# Substitutions in a nanobody directed at a Lar family protein

## The starting design

The target was a bacterial restriction alleviation protein of the Lar family, and the binder was a 120-residue nanobody.

Target sequence: MKKIKCISPDETFFIYKTAFSGYVCPVCGEAGLKERPYDDDGSPSFEMCTCGFEFGFDDSPLASKEAVNGIKENWKRWRVKVIEEAATNRESLKQLEANLRNINIRLAFDLIPVEIEKDEQDGTGQRR

Starting nanobody: EVQLVESGGGLVQAGGSLRLSCAASGFTFSSGNTTWYRQAPGKEREWVAAIGTRGKTNYADSVKGRFTISRDNSKNTVYLQMNSLKPEDTAVYYCNVFGYSKTGPPFDYWGQGTQVTVSS

Co-folded model of the target and the binder:
């Protein structure tokens, strides 16, 4: 996965790209977005991921009552909903866990999403 | 030039219905969120409902189940269907479009508003 930096006026964040399947959803890790979800300046695509998150809508307090300030915070809040829905079905949860690894996220024992640290992700013990 | 024109406001008894329209002209894109706001005298402007470019909708708790936002792309018009109206819905209703363009600043267009008055 290629990590891409985006710098908006109020926030710096990262998105992920694959060479063959396109862009990765920064919410759920699904590798199949048709468009780049955010430009280098943070401008959204307005594409909707299969997880239901629409870039430019669900991260905008002007458009969504549940949205808060901060793009990454809106991703985290939506991800909780995605996890809760997936947890009702074992195969859905396994698929979501696999997708979340695309964005360096794992589910802890209580299904709380945590970022994968370098040493935890690299089981060989190599340092970067 | 972009213009947004609201219409469909008026006087209605409590429990009645109105359908507001927001007709857009002068732009060549559909890459913006359309939002209805309302403002009663002496109060701050209140977010009511929004529709995204892909048709996703969201509503304020005070109007959920009573109001429906929709879009007809062939008429370049967004609607707010208001049912089971209450006196507290009395306000001037404004249509807003916020979006992005490749070559300029973000769009932030507002209509002039349409009055809705709900009598008890």
């Amino acid at each position: 996965m290629k990590k891409i930096k985006c710098i908006s006026p109020d926030e710096t964040f990262f998105i992920y790209k694959t060479a063959f399947s396109g862009y990765v959803c920064p919410v759920c890790g699904e590798a199949g977005l048709k468009e780049r979800p955010y430009d280098d300046d943070g401008s959204p695509s307005f594409e909707m991921c299969t997880c239901g998150f629409e870039f430019g809508f669900d991260d905008s307090p002007l458009a969504s009552k549940e949205a808060v300030n901060g793009i990454k915070e809106n991703w985290k809040r939506w991800r909780v909903k995605v996890i809760e829905e997936a947890a009702t079905n074992r195969e859905s949860l396994k698929q979501l866990e696999a997708n979340l690894r695309n964005i360096n996220i794992r589910l802890a024992f209580d299904l709380i999403p945590v970022e994968i640290e370098k040493d935890e992700q690299d089981g060989t013990g190599q340092r970067r | 030039e972009v213009q947004l024109v609201e219409s469909g406001g008026g006087l209605v008894q409590a429990g009645g219905s109105l359908r507001l329209s927001c007709a857009a002209s002068g732009f060549t894109f559909s890459s913006g969120n359309t939002t209805w706001y309302r403002q009663a005298p002496g109060k701050e402007r209140e977010w009511v409902a929004a529709i995204g470019t892909r048709g996703k909708t969201n509503y304020a708790d005070s109007v959920k189940g009573r109001f429906t936002i929709s879009r007809d792309n062939s008429k370049n018009t967004v609607y707010l269907q208001m049912n089971s109206l209450k006196p507290e819905d009395t306000a001037v209703y404004y249509c807003n479009v916020f979006g992005y363009s490749k070559t300029g600043p973000p769009f932030d267009y507002w209509g002039q508003g349409t009055q809705v008055t709900v009598s008890s």

All structures and binding outcomes here were computed, not measured. Numbering is sequential along each chain and follows no antibody scheme.

The nanobody's CDR2 lay along the target's E54, with T53 against target F46 and with R54 and K56 forming salt bridges to target E35 and D58, respectively. Binder N33 and A50 rested on target F57 and A63, while Y100 of CDR3 covered target S43, P44 and F46. From the framework, W47 and D61 met target K65.

Each trial altered the best design so far, called the parent. Substitutions always refer to the binder.

## Trial 1: K56→L

Under K56→L, interaction with the target was predicted to be strongly disfavoured. The lysine had hydrogen-bonded to the backbone of target G52, lain against E54 and F57, and paired with D58. Leucine can supply neither polar interaction, which may explain why no reliable binding arrangement emerged.

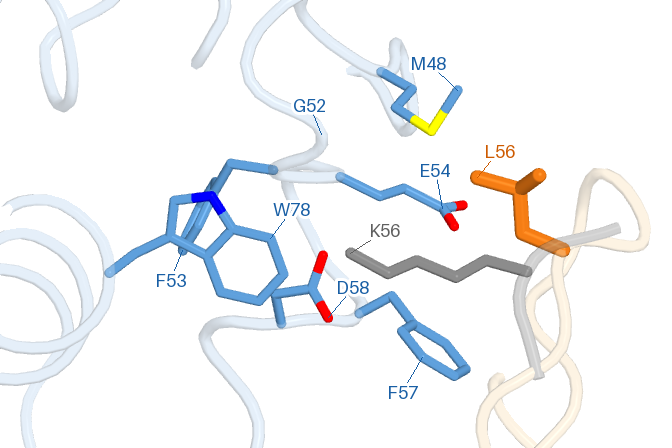
K56→L near target G52, E54, F57 and D58, with the old side chain gray, the new one orange and target residues blue. Here and below, any dashes link polar atoms that lie close in one sampled model; the text follows the consensus of the predictions, so the two can differ.

## Trial 2: T53→I and K56→F

Combining T53→I with K56→F lowered predicted affinity sharply, leaving the binder's placement uncertain. T53 had touched target F46 and made a backbone hydrogen bond to E54. Phenylalanine again removed the polar group at 56, so the isoleucine's own effect could not be judged.

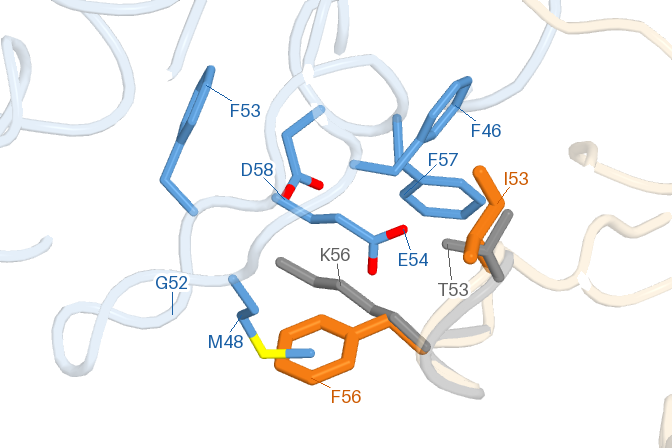
T53→I and K56→F, laid onto the parent's pose, near target F46, E54, F57 and D58.

## Trial 3: N33→S and T53→K

With N33→S and T53→K in place, the modelled binder fell far short of the parent and docked unreliably. N33, in CDR1, had hydrogen-bonded to the backbone of target G56 beside F57 and A63. Serine may have been too short for this, or lysine ill-suited to the space beside target F46.

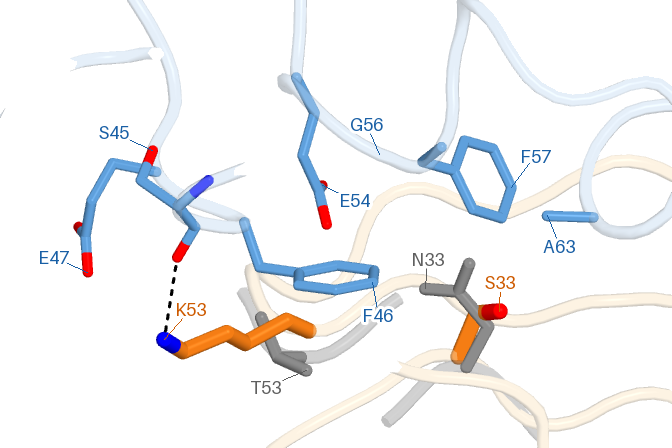
N33→S and T53→K near target F46, E54, G56 and F57.

## Trial 4: S31→R and K56→N

Under S31→R and K56→N, predicted interaction was strongly favoured, and the variant became the parent. In CDR1, S31 had only grazed target F46, whereas arginine lay against it and hydrogen-bonded to the backbone of P44. N56 kept the bond to target G52, replaced the D58 salt bridge with a hydrogen bond, and added a backbone bond to E54.

Nearby, binder R54 exchanged target E35 for E47 as its salt-bridge partner, and binder T35 lost its bond to the backbone of L62. Longer reach at 31 and compact hydrogen bonding at 56 were both plausible benefits, but their shares could not be separated.

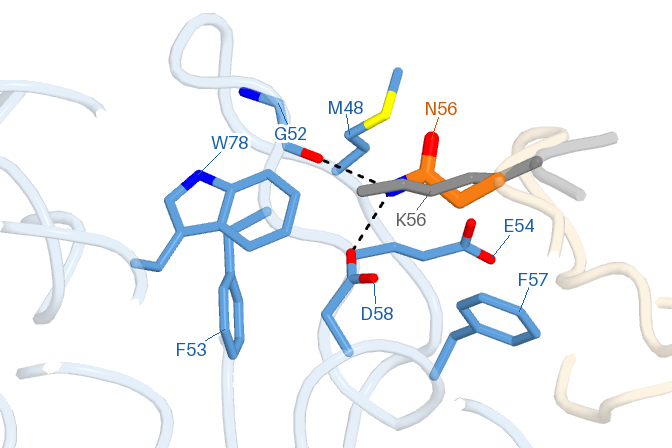
K56→N near target G52, E54, F57 and D58.

## Trial 5: T35→I

T35→I raised predicted affinity and was carried forward. This CDR1 threonine no longer had a steady partner, while isoleucine reached target A63. Replacing an idle hydroxyl with hydrocarbon probably suited that small nonpolar surface, although binder N33 lost a recently acquired contact with target F46.

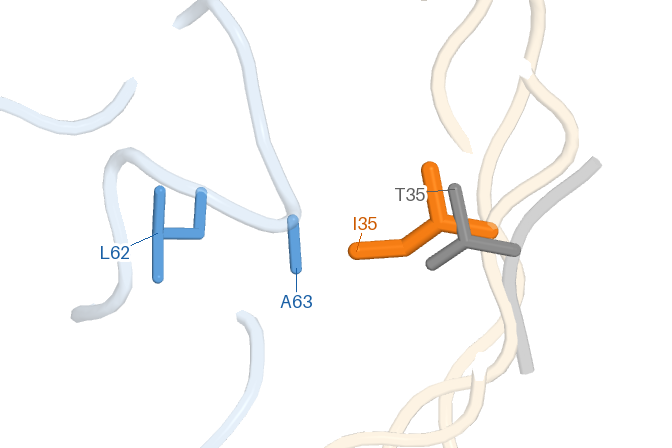
T35→I beside target L62 and A63.

## Trial 6: G32→Y and R54→V

With G32→Y and R54→V in place, the binder was predicted to perform far below the parent, with no dependable placement. G32 had scarcely met target F46, and R54 had stretched across target E47, M48 and E54. Tyrosine may have crowded CDR1, or valine may have lacked the length and charge for this acidic patch.

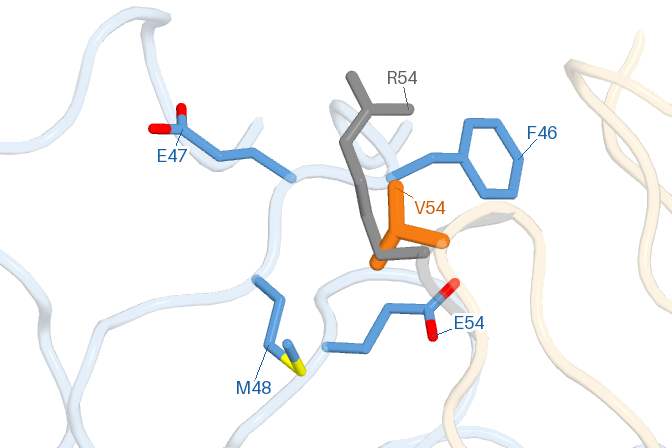
R54→V near target E47, M48 and E54.

## Trial 7: N56→F

Under N56→F, modelled interaction was heavily disfavoured and no convincing complex formed. A phenyl ring could not reproduce the amide's hydrogen bonds to target G52 and D58. The neighbouring target F57 evidently did not make this a good site for an aromatic residue.

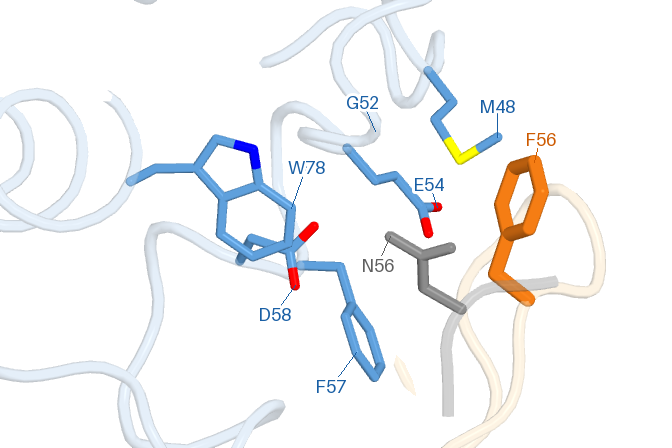
N56→F near target G52, F57 and D58.

## Trial 8: N58→Q

N58→Q left predicted affinity about level with the parent, which was retained. This CDR2 asparagine had hydrogen-bonded to target S64. The longer glutamine lost that bond but touched F57, S64 and E66, apparently an even exchange.

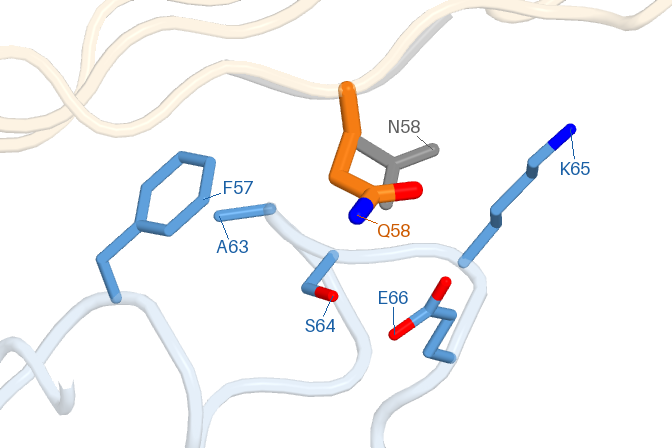
N58→Q near target F57, S64 and E66.

## Trial 9: N56→Y

With N56→Y in place, predicted binding fell well below the parent's, and the binder's position was again uncertain. Tyrosine can hydrogen-bond, but its hydroxyl sits beyond a bulky ring and was probably misplaced for target G52 and D58.

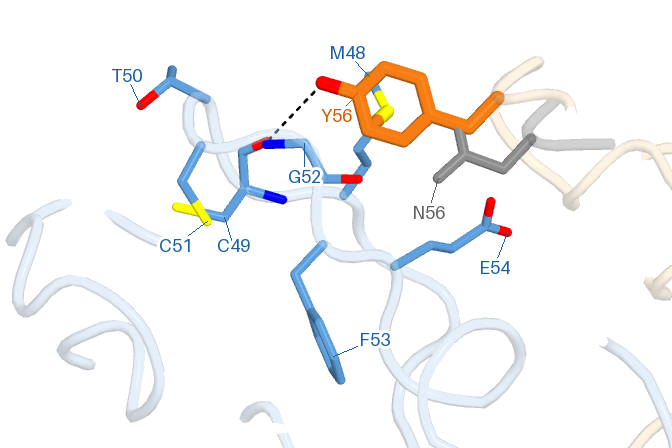
N56→Y near target M48, G52 and E54.

## Trial 10: N33→R

Under N33→R, interaction was predicted to be much less favourable, and no trustworthy arrangement was found. Asparagine had fitted against target F57 and A63 while bonding to the backbone of G56. A long, charged side chain probably could not be accommodated there.

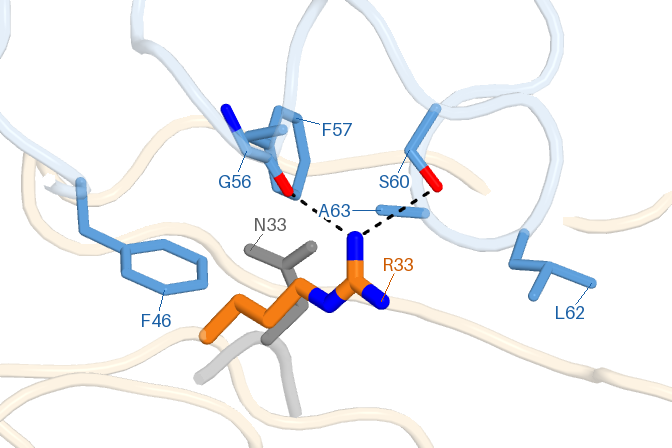
N33→R near target G56, F57 and A63.

## Trial 11: R31→I and N56→L

Pairing R31→I with N56→L greatly decreased predicted affinity and left docking unresolved. Both removed hydrogen-bonding side chains, one facing target P44 and the other G52 and D58. Leucine at 56 had already been damaging alone, so this said little about position 31.

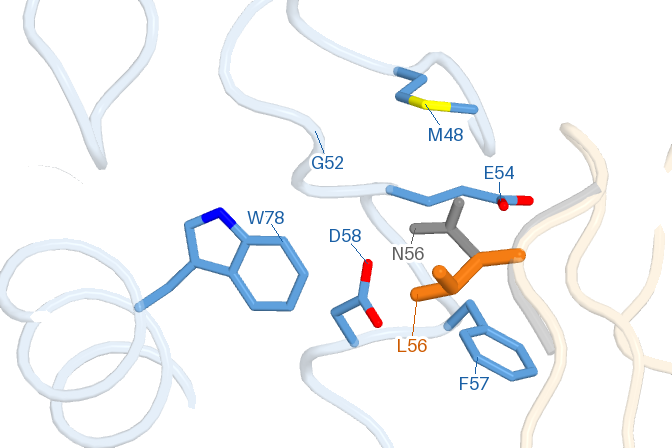
N56→L, laid onto the parent's pose, near target G52, F57 and D58.

## Trial 12: N58→S

With N58→S in place, the modelled binder outbound the parent and replaced it. Serine gave up the hydrogen bond to target S64 for one to the backbone of K65, and lay against F57 and S64. Its smaller size may have allowed a closer fit to this loop. Binder N33 regained target F46, while I35 lost contact with A63.

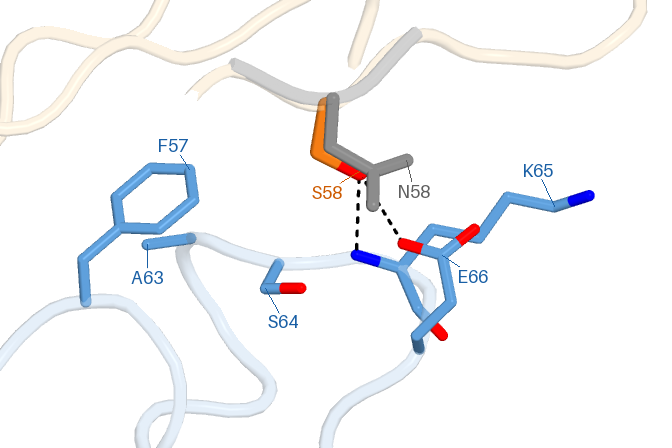
N58→S near target F57, S64 and K65.

## Trial 13: G52→H

Under G52→H, predicted interaction was strongly disfavoured, with no settled binding mode. The binder's glycine, in CDR2, had only brushed target E54 and F57. Its value may have lain in taking up little room, or in permitting a backbone conformation unsuited to histidine.

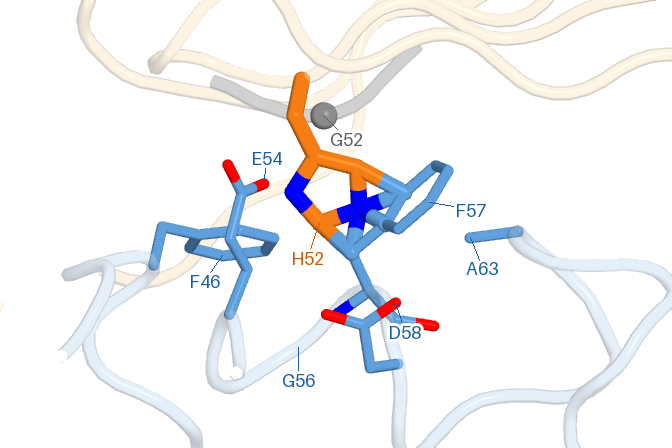
G52→H near target E54 and F57.

## Trial 14: S58→Y

S58→Y reduced predicted affinity steeply. Tyrosine touched target F57, S64 and E66 and hydrogen-bonded to D58, and binder I35 regained A63. However, serine's bond to the backbone of target K65 disappeared, as did the salt bridge from binder D61 to that lysine. The ring may have gained its contacts by displacing more useful ones.

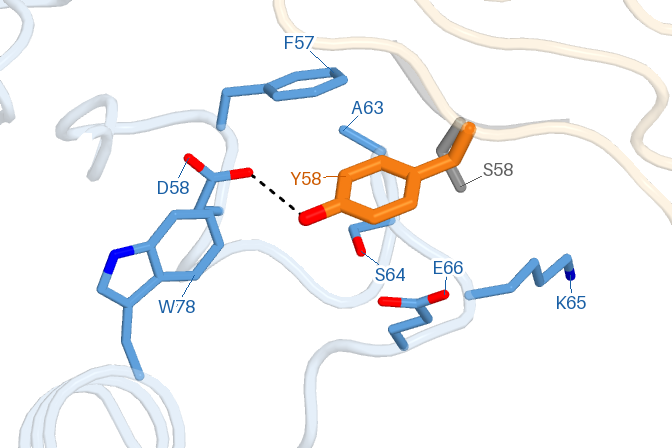
S58→Y near target F57, D58, S64, K65 and E66.

## Trial 15: I51→V

With I51→V in place, the binder roughly matched the parent in predicted binding, and isoleucine was kept. Both residues made only marginal contact with target F57, so losing a methyl group at this CDR2 position probably mattered little.

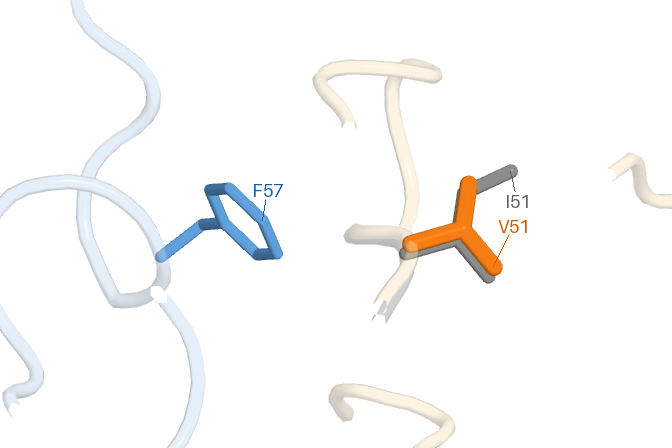
I51→V beside target F57.

## Trial 16: N56→G

Under N56→G, modelled interaction was disfavoured, though less severely than with leucine or the aromatic residues. The backbone bond to target E54 survived, but the bonds to G52 and D58 vanished, and binder A50 and S58 also lost contact with F57. This suggested that the asparagine both made useful bonds and steadied its neighbours.

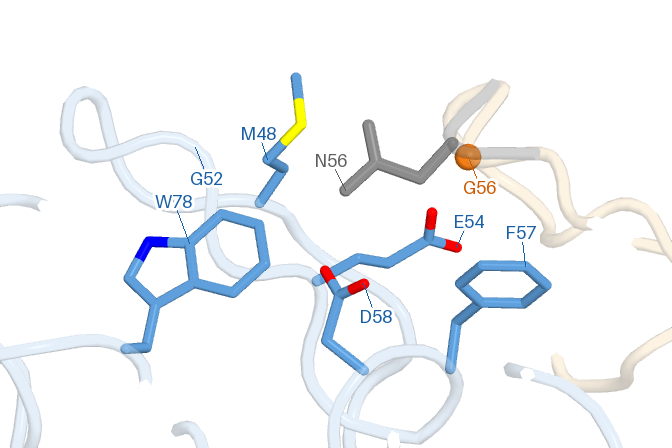
N56→G near target G52, E54, F57 and D58.

## The resulting design

The best design came from trial 12. It carried S31→R, T35→I, K56→N and N58→S, and was predicted to bind far better than the starting nanobody.

Final nanobody: EVQLVESGGGLVQAGGSLRLSCAASGFTFSRGNTIWYRQAPGKEREWVAAIGTRGNTSYADSVKGRFTISRDNSKNTVYLQMNSLKPEDTAVYYCNVFGYSKTGPPFDYWGQGTQVTVSS

In its confidently modelled interface, R31 formed a salt bridge with target E35 and hydrogen-bonded to the backbone of S45. I35 had no steady target contact, so the contacts did not explain any lasting benefit from it.

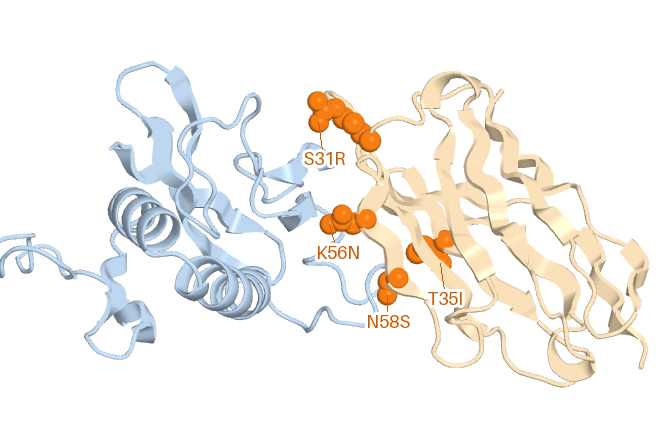
The final complex, with the target pale blue, the binder pale orange and side chains that differ from the start as orange spheres.

## What the target wants from a binder

The predictions favoured polar side chains able to bond to the target's exposed backbone around F46 and F57. At binder position 56, asparagine served target G52 and D58 in the best design, and lysine was also workable. Position 58 did best with a small serine reaching target K65, and position 33 with its original asparagine facing target G56.

The favoured design also placed arginines at 31 and 54 against target E35 and E47, although neither was tested alone, and carried isoleucine at 35. Binder A50, T53 and Y100 covered the target's phenylalanines, while framework W47 and D61 held target K65.

The predictions argued against leucine, aromatic residues or glycine at 56, arginine at 33, histidine in place of glycine at 52, and tyrosine at 58. Despite the aromatic residues on this target surface, they generally favoured well-placed hydrogen bonds over added bulk.